A cysteine, set among leucine and valine side chains on a glutamate-rich helix, marked the site on the target, a HicB-like antitoxin of toxin-antitoxin system domain-containing protein. Nearby strands and a loop completed the surface. The binder was a helical miniprotein of 88 residues. All structures and outcomes here were computed predictions, with nothing measured at the bench.

Target sequence: MRRTTKKIYHFPVIIEKDESGYYIGKVPSLRSCYTQAKNLPELYKRLNEVVELCLEVERDIFKEKVEQNEFIGVQQLEFGNFAR

Starting binder sequence: SVHNMSKAEQQRLLEEAVDRLIEAVKAGDEKAIKQAQKDLNKVIDQLFASKRKQRALRKRVAYMLDGLNPKSLRIAKDFLVYAFQVVN

A model of the two together, with the target as the first chain:
């Protein structure tokens, strides 16, 4: 077991599908932590890779400090037509 | 040589390499895209000492290039610059 601490890090992921059919994965709690893929299995693979990279970079700065908010949930807000 | 450049000059080298890739994508020039990606990969290998980080950063560039979307590459640019500032 690498660390004896009991803290588990949770990274909310927002997944969207654009009009071209690409899946976009965003991890808003990590800087510039986005990736894309043509299908969900590949997206999850790339998300794991980009999160590991982003965490490695963050650890180089903070060493022993990784601050996280408590995840409560995600909501979609709906607004009317903004056309024109 | 890259090793004789200041940190600011090295960062600009990195930014310019990504910008050339973005411009090639905007132009839809497949040959320019391949060359710009190759050039950016060389700059990544020159500016980051860790071979593991080099491979991961090159792979991320490839993933963000897949959709030929300049917005995705601007995100990659921001991250590359941030990572450079952190490790150098």
């Amino acid at each position: 077991m690498r660390r004896t601490t009991k803290k588990i890090y949770h990274f909310p992921v927002i997944i969207e599908k654009d009009e071209s059919g690409y899946y976009i994965g965003k991890v808003p709690s990590l800087r510039s932590c986005y990736t894309q893929a043509k299908n969900l299995p590949e997206l999850y693979k790339r998300l794991n890779e980009v999160v590991e990279l982003c965490l490695e970079v963050e650890r180089d700065i903070f060493k022993e400090k990784v601050e996280q908010n408590e995840f409560i949930g995600v909501q979609q807000l709906e607004f009317g037509n903004f056309a024109r | 040589s890259v090793h004789n450049m200041s940190k600011a000059e090295q960062q600009r080298l990195l930014e310019e390499a990504v910008d050339r890739l973005i411009e090639a994508v905007k132009a839809g020039d497949e040959k320019a895209i391949k060359q710009a990606q190759k050039d950016l990969n060389k700059v990544i290998d020159q500016l980051f000492a860790s071979k593991r980080k080099q491979r991961a950063l090159r792979k991320r560039v490839a993933y963000m290039l897949d959709g030929l979307n300049p917005k995705s590459l601007r995100i990659a640019k921001d991250f590359l610059v941030y990572a450079f500032q952190v490790v150098n």

## Trial 1: F79W

The starting design, the first baseline, could not be placed reliably on the target, so Phe79 in binder helix 4 had no assignable partners. F79W left predicted binding about where it was. Trp79 was modelled against target Ser32, Leu53, Cys54 and Val57, but the larger ring apparently offered no advantage, and it was not kept.

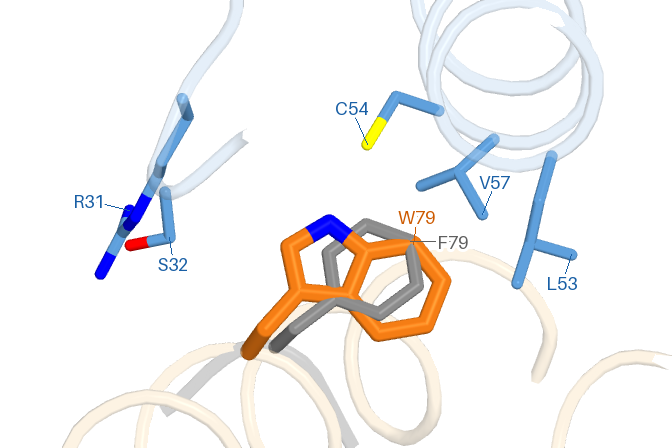
F79W, with the old side chain in gray, the new one in orange, and target Arg31, Ser32, Leu53, Cys54 and Val57 in blue. Here and below, any dashes link polar atoms that lie close in one sampled model; the text goes by what most predictions agree on, which may be fewer bonds.

## Trial 2: R60H

R60H replaced an arginine in binder helix 3, whose contacts were likewise uncertain. The variant was predicted to bind far more tightly and became the baseline. His60 rested against target Val50 and Leu53. A compact, largely neutral ring probably suited this hydrophobic patch better than a long, charged side chain that is costly to remove from water.

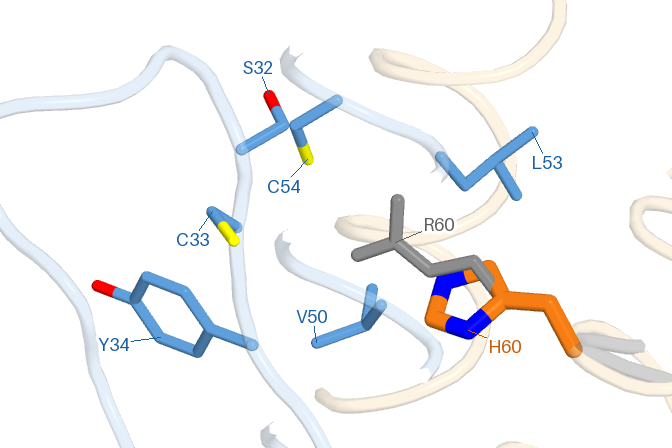
R60H among target Ser32, Cys33, Tyr34, Val50, Leu53 and Cys54.

## Trial 3: M64V and Y82R

Binder Met64, in helix 3, lay against target Tyr34 and Thr35 and made a backbone hydrogen bond to Gln36. Binder Tyr82, in helix 4, touched target Arg31 and Val57. Together, M64V and Y82R came out far behind in the prediction and were dropped.

Val64 kept the backbone bond but lost the packing. Arg82 formed a salt bridge with target Glu58 while pressing close to the like-charged Arg31. Binder Tyr63 lost its backbone bond to target Gln36, although binder Ser72 gained contact with target Tyr34. Poorer strand packing, charge repulsion or both could have been responsible.

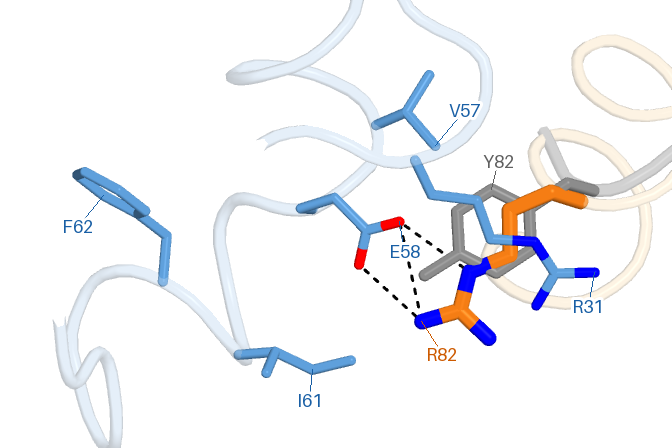
Y82R near target Arg31, Val57, Glu58 and Ile61.

## Trial 4: G67H and S72N

G67H altered a binder loop glycine that grazed target Tyr22 and Gln36, and S72N a helix 4 serine that hydrogen-bonded to Gln36. The pair was predicted to bind more weakly, so the baseline stood.

His67 hydrogen-bonded to target Asp18 and Ser20, leaned on Tyr22 and made a backbone bond to Gln36. Asn72 bonded to target Tyr34 and Gln36. However, binder Asp66 lost its backbone bond to target Tyr22. The added polar contacts may not have repaid the cost of shedding water and adjusting the loop.

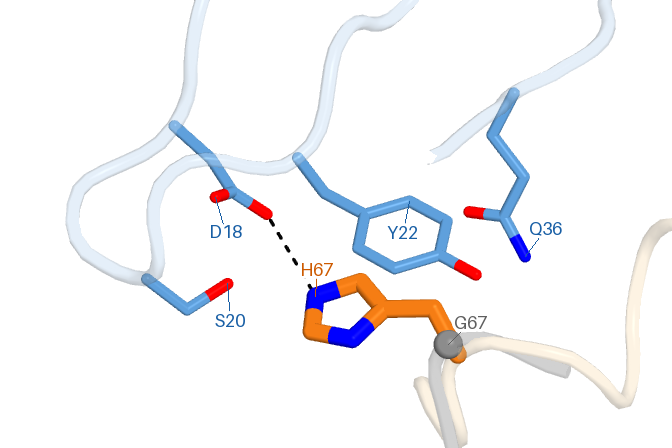
G67H beside target Asp18, Ser20, Tyr22 and Gln36.

## Trial 5: M64L

M64L changed only the binder methionine lying on target Tyr34 and Thr35. The prediction was essentially level, and methionine stayed. Leu64 preserved that packing and the backbone bond to target Gln36. Binder Asp66 gained a hydrogen bond to target Tyr22, while binder Ile75 slipped off target Ser32. Leucine seemed an adequate hydrophobic substitute along this strand.

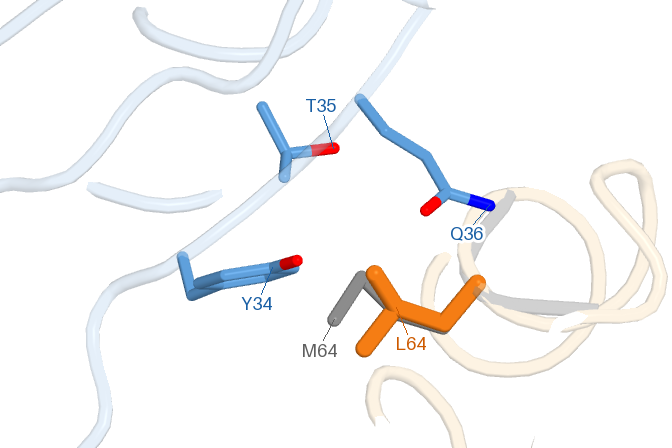
M64L alongside target Tyr34, Thr35 and Gln36.

## Trial 6: H60Y

H60Y enlarged the binder ring that sat on target Val50 and Leu53. This variant was predicted to bind far more weakly and was discarded. Tyr60 touched the same residues, so the contacts alone did not explain the drop. Taken with the arginine result, it suggested a space that accommodated histidine but was too tight for longer side chains.

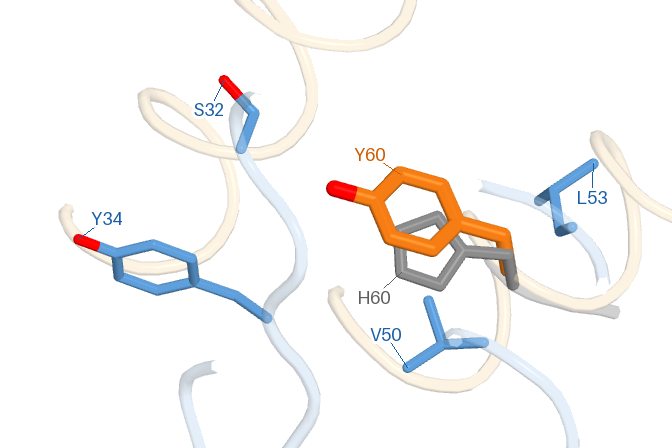
H60Y with target Ser32, Tyr34, Val50 and Leu53.

## Trial 7: S72M

Binder Ser72 offered a hydrogen bond to target Gln36, and S72M exchanged its hydroxyl for a longer, nonpolar chain. The mutation came out ahead in the prediction and joined the baseline. Met72 spread across target Ile24, Tyr34, Thr35 and Gln36. Covering this strand surface was probably worth more than the small polar contact it replaced.

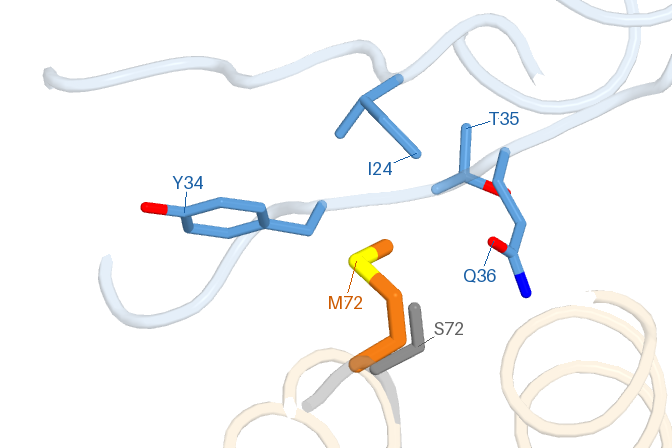
S72M next to target Ile24, Tyr34, Thr35 and Gln36.

## Trial 8: K53L and A56R

In binder helix 3, Lys53 formed a salt bridge with target Asp60, and Ala56 only brushed target Leu53. With K53L and A56R, the design was predicted to bind more tightly, and both were carried forward.

Binder Arg56 paired with target Glu56, while the binder's new Leu53 lightly touched the target's Leu53, Glu56 and Val57. Binder Tyr82 gained a hydrogen bond to target Glu58, and binder Phe79 lost contact with target Val57. The new salt bridge may have been better placed than the old, but neither mutation was tested alone.

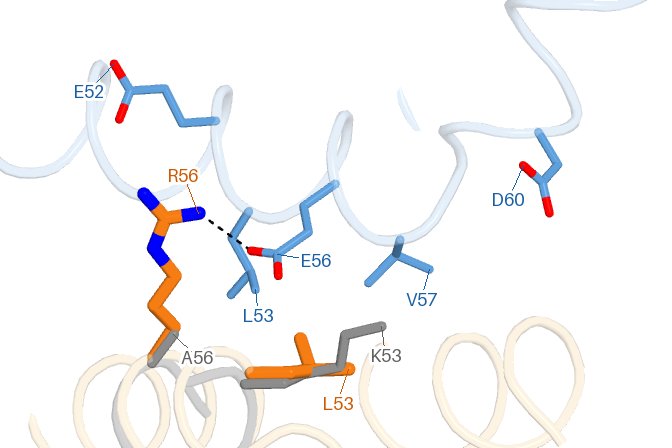
K53L and A56R opposite target Glu52, Leu53, Glu56, Val57 and Asp60.

## Trial 9: R56K

R56K swapped the binder arginine paired with target Glu56 for another basic residue. Predicted binding hardly moved, and arginine remained. Lys56 made the same salt bridge, suggesting that either positive group could serve at this acidic part of the helix.

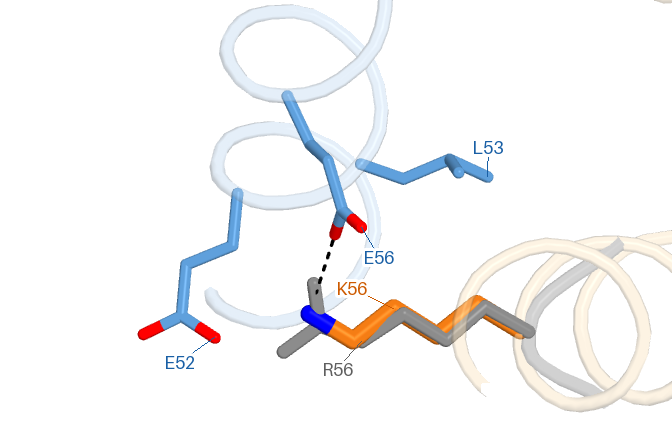
R56K near target Glu52, Leu53 and Glu56.

## Trial 10: G67I and M72N

G67I put a branched side chain where binder Gly67 skimmed target Tyr22 and Gln36. M72N replaced the methionine then covering target Ile24, Thr35 and Gln36. The combination fell behind in the prediction and was set aside.

Ile67 settled against target Tyr22, Gln36 and Ala37, while Asn72 offered only a hydrogen bond to Gln36. Binder Tyr63 and Met64 lost their backbone bonds to target Gln36, as did binder Asp66 to target Tyr22. Isoleucine may have distorted the loop, though losing the methionine's packing was an equally plausible cause.

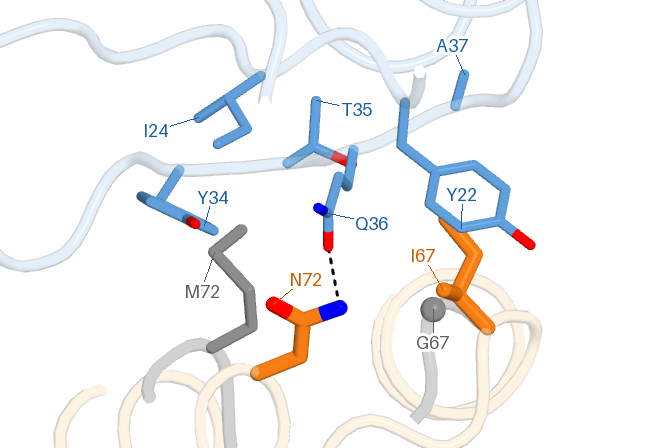
G67I and M72N with target Tyr22, Ile24, Thr35, Gln36 and Ala37.

## Trial 11: K59Y and D66Y

K59Y and D66Y removed charges from binder helix 3. Lys59 had paired with target Glu49, and Asp66 with target Arg46, besides resting on Tyr22 and bonding to it through the backbone. The variant was predicted to bind more weakly and was not retained.

Tyr59 found no lasting partner, and Tyr66 merely grazed target Tyr22, Gln36 and Arg46. Binder His60, Tyr63 and Met72 also lost some packing. The rings apparently could not replace the complementary charges, although each mutation's share remained unknown.

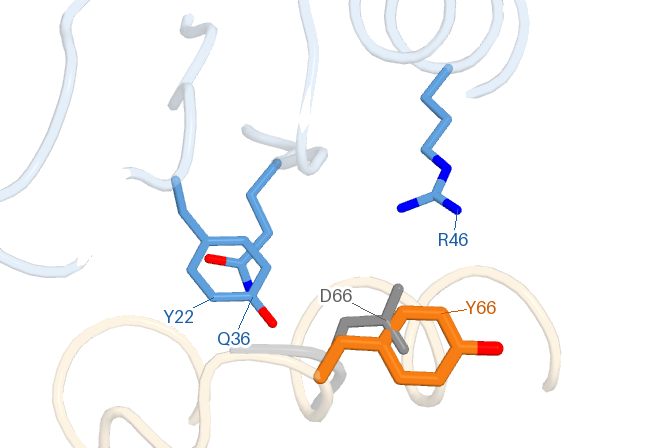
D66Y beside target Tyr22, Gln36 and Arg46.

## Trial 12: G67N

G67N changed just the binder glycine lightly touching target Tyr22 and Gln36. It finished about even in the prediction, and glycine stayed. Asn67 hydrogen-bonded to target Asp18 and Ser20 and lay against Tyr22. Binder Asp66 lost its backbone bond to that tyrosine, and binder Met72 drew away from target Thr35. Gains and losses probably cancelled.

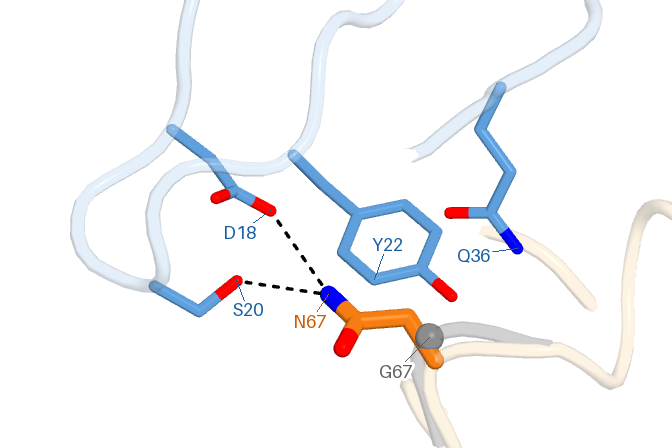
G67N among target Asp18, Ser20, Tyr22 and Gln36.

## Trial 13: V86R

Binder Val86, near the end of helix 4, rested on target Val57. V86R made no appreciable difference to predicted binding and was not adopted. Arg86 kept that contact and added a salt bridge to target Glu58. An ion pair at the rim may have gained little over leaving both charges in water.

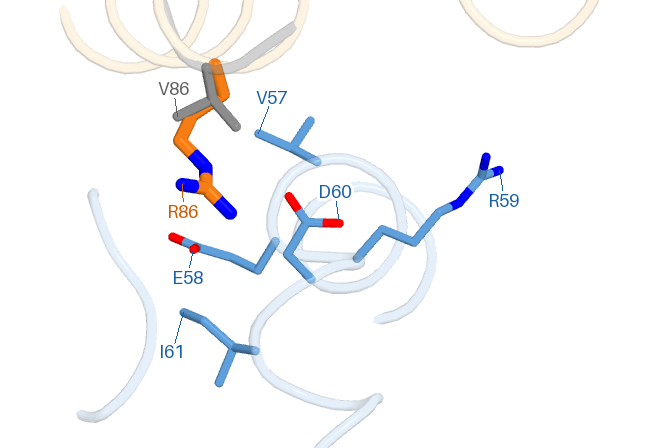
V86R alongside target Val57, Glu58, Asp60 and Ile61.

## Trial 14: I75V and V87I

In binder helix 4, I75V shortened a side chain lying on target Ser32 and Tyr34, and V87I lengthened one that scarcely reached target Val57. The prediction was roughly a tie, leaving the baseline unchanged. Val75 kept the same partners, Ile87 had no persistent contact, and binder Asp78 settled against target Ser32. Such conservative exchanges probably disturbed little.

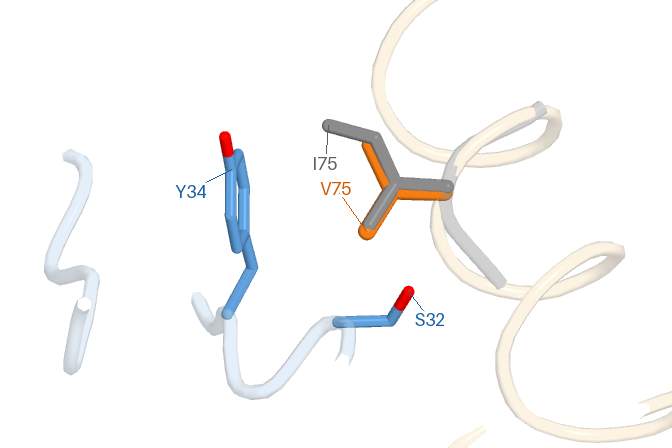
I75V next to target Ser32 and Tyr34.

## Trial 15: D78P and Y82L

Binder Asp78 formed a salt bridge with target Arg31 and a hydrogen bond with Ser32. Binder Tyr82 lay against target Arg31 and Glu58, hydrogen-bonding to the latter. D78P with Y82L came out behind in the prediction, and neither was kept.

Pro78 only brushed target Ser32. Leu82 touched target Arg31, Val57 and Glu58 but offered no hydrogen bond. Binder Arg56 and Phe79 gained some packing, while Met72 lost some. The missing polar contacts could have explained the result, as could proline's tendency to disrupt a helix.

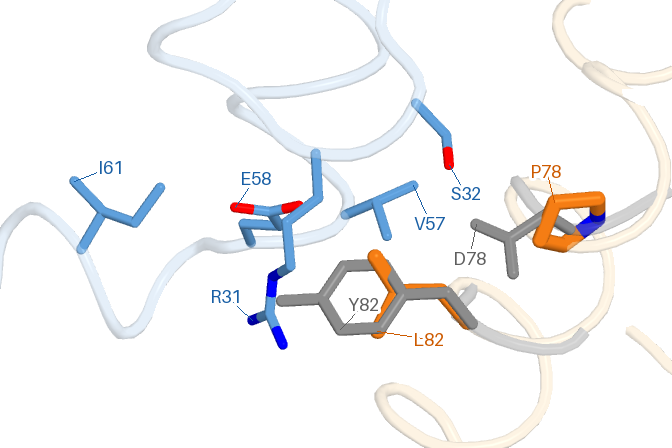
D78P and Y82L near target Arg31, Ser32, Val57 and Glu58.

## Trial 16: Y63N

Y63N shrank a binder helix 3 tyrosine that lay on target Arg46 and Glu49, hydrogen-bonded to Glu49 and made a backbone bond to Gln36. The variant was predicted to bind about as tightly as the baseline, which was retained. Asn63 lost the Glu49 contacts but kept the others, suggesting that the ring itself contributed little.

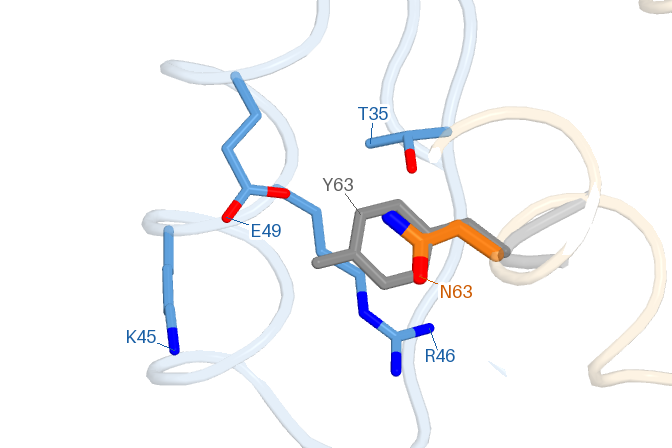
Y63N with target Thr35, Lys45, Arg46 and Glu49.

## The best design

The best design overall was that of trial 8, carrying K53L, A56R, R60H and S72M. It was predicted to bind far more tightly than the start, with a confidently modelled interface formed by helices 3 and 4.

Final binder sequence: SVHNMSKAEQQRLLEEAVDRLIEAVKAGDEKAIKQAQKDLNKVIDQLFASKRLQRRLRKHVAYMLDGLNPKMLRIAKDFLVYAFQVVN

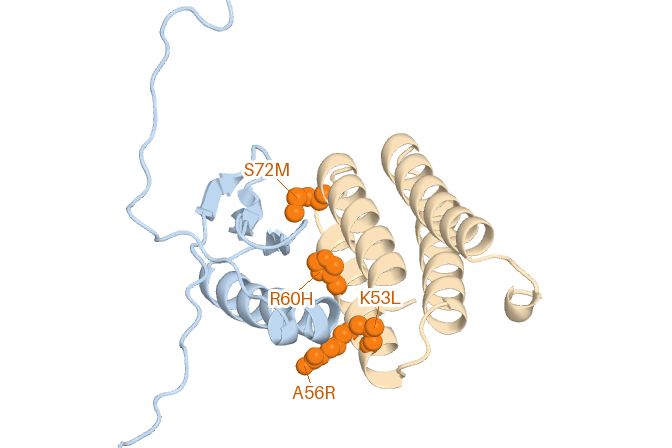
The final complex, with the target in pale blue, the binder in pale orange and side chains differing from the start as orange spheres.

## What the predictions favored

The clearest preference was for histidine at binder position 60, against target Val50 and Leu53, where arginine and tyrosine both fared far worse. Binder Leu57, Phe79, Ala83 and Val86 supplied further nonpolar cover around target Leu53, Cys54 and Val57.

On the target's strands, the predictions favored methionine over serine at binder position 72 and accepted methionine or leucine at 64. Backbone hydrogen bonds tied binder positions 63 and 64 to target Gln36, and 66 to target Tyr22. Smaller side chains were tolerated at binder positions 63 and 75.

Around this core, the favored design matched the target's charges: binder Arg56, or equally lysine, faced target Glu56, Lys59 faced Glu49, Asp66 faced Arg46, and Asp78 faced Arg31. Binder Tyr82 added a hydrogen bond to target Glu58. Support for these pairings came from double mutations, so their individual value remained uncertain.

Besides longer side chains at binder position 60, the combinations to avoid were valine at 64 with arginine at 82, bulk at 67 with asparagine at 72, tyrosines at 59 and 66, and proline at 78 with leucine at 82. Extra polar contacts from Asn67 or Arg86 brought no predicted gain.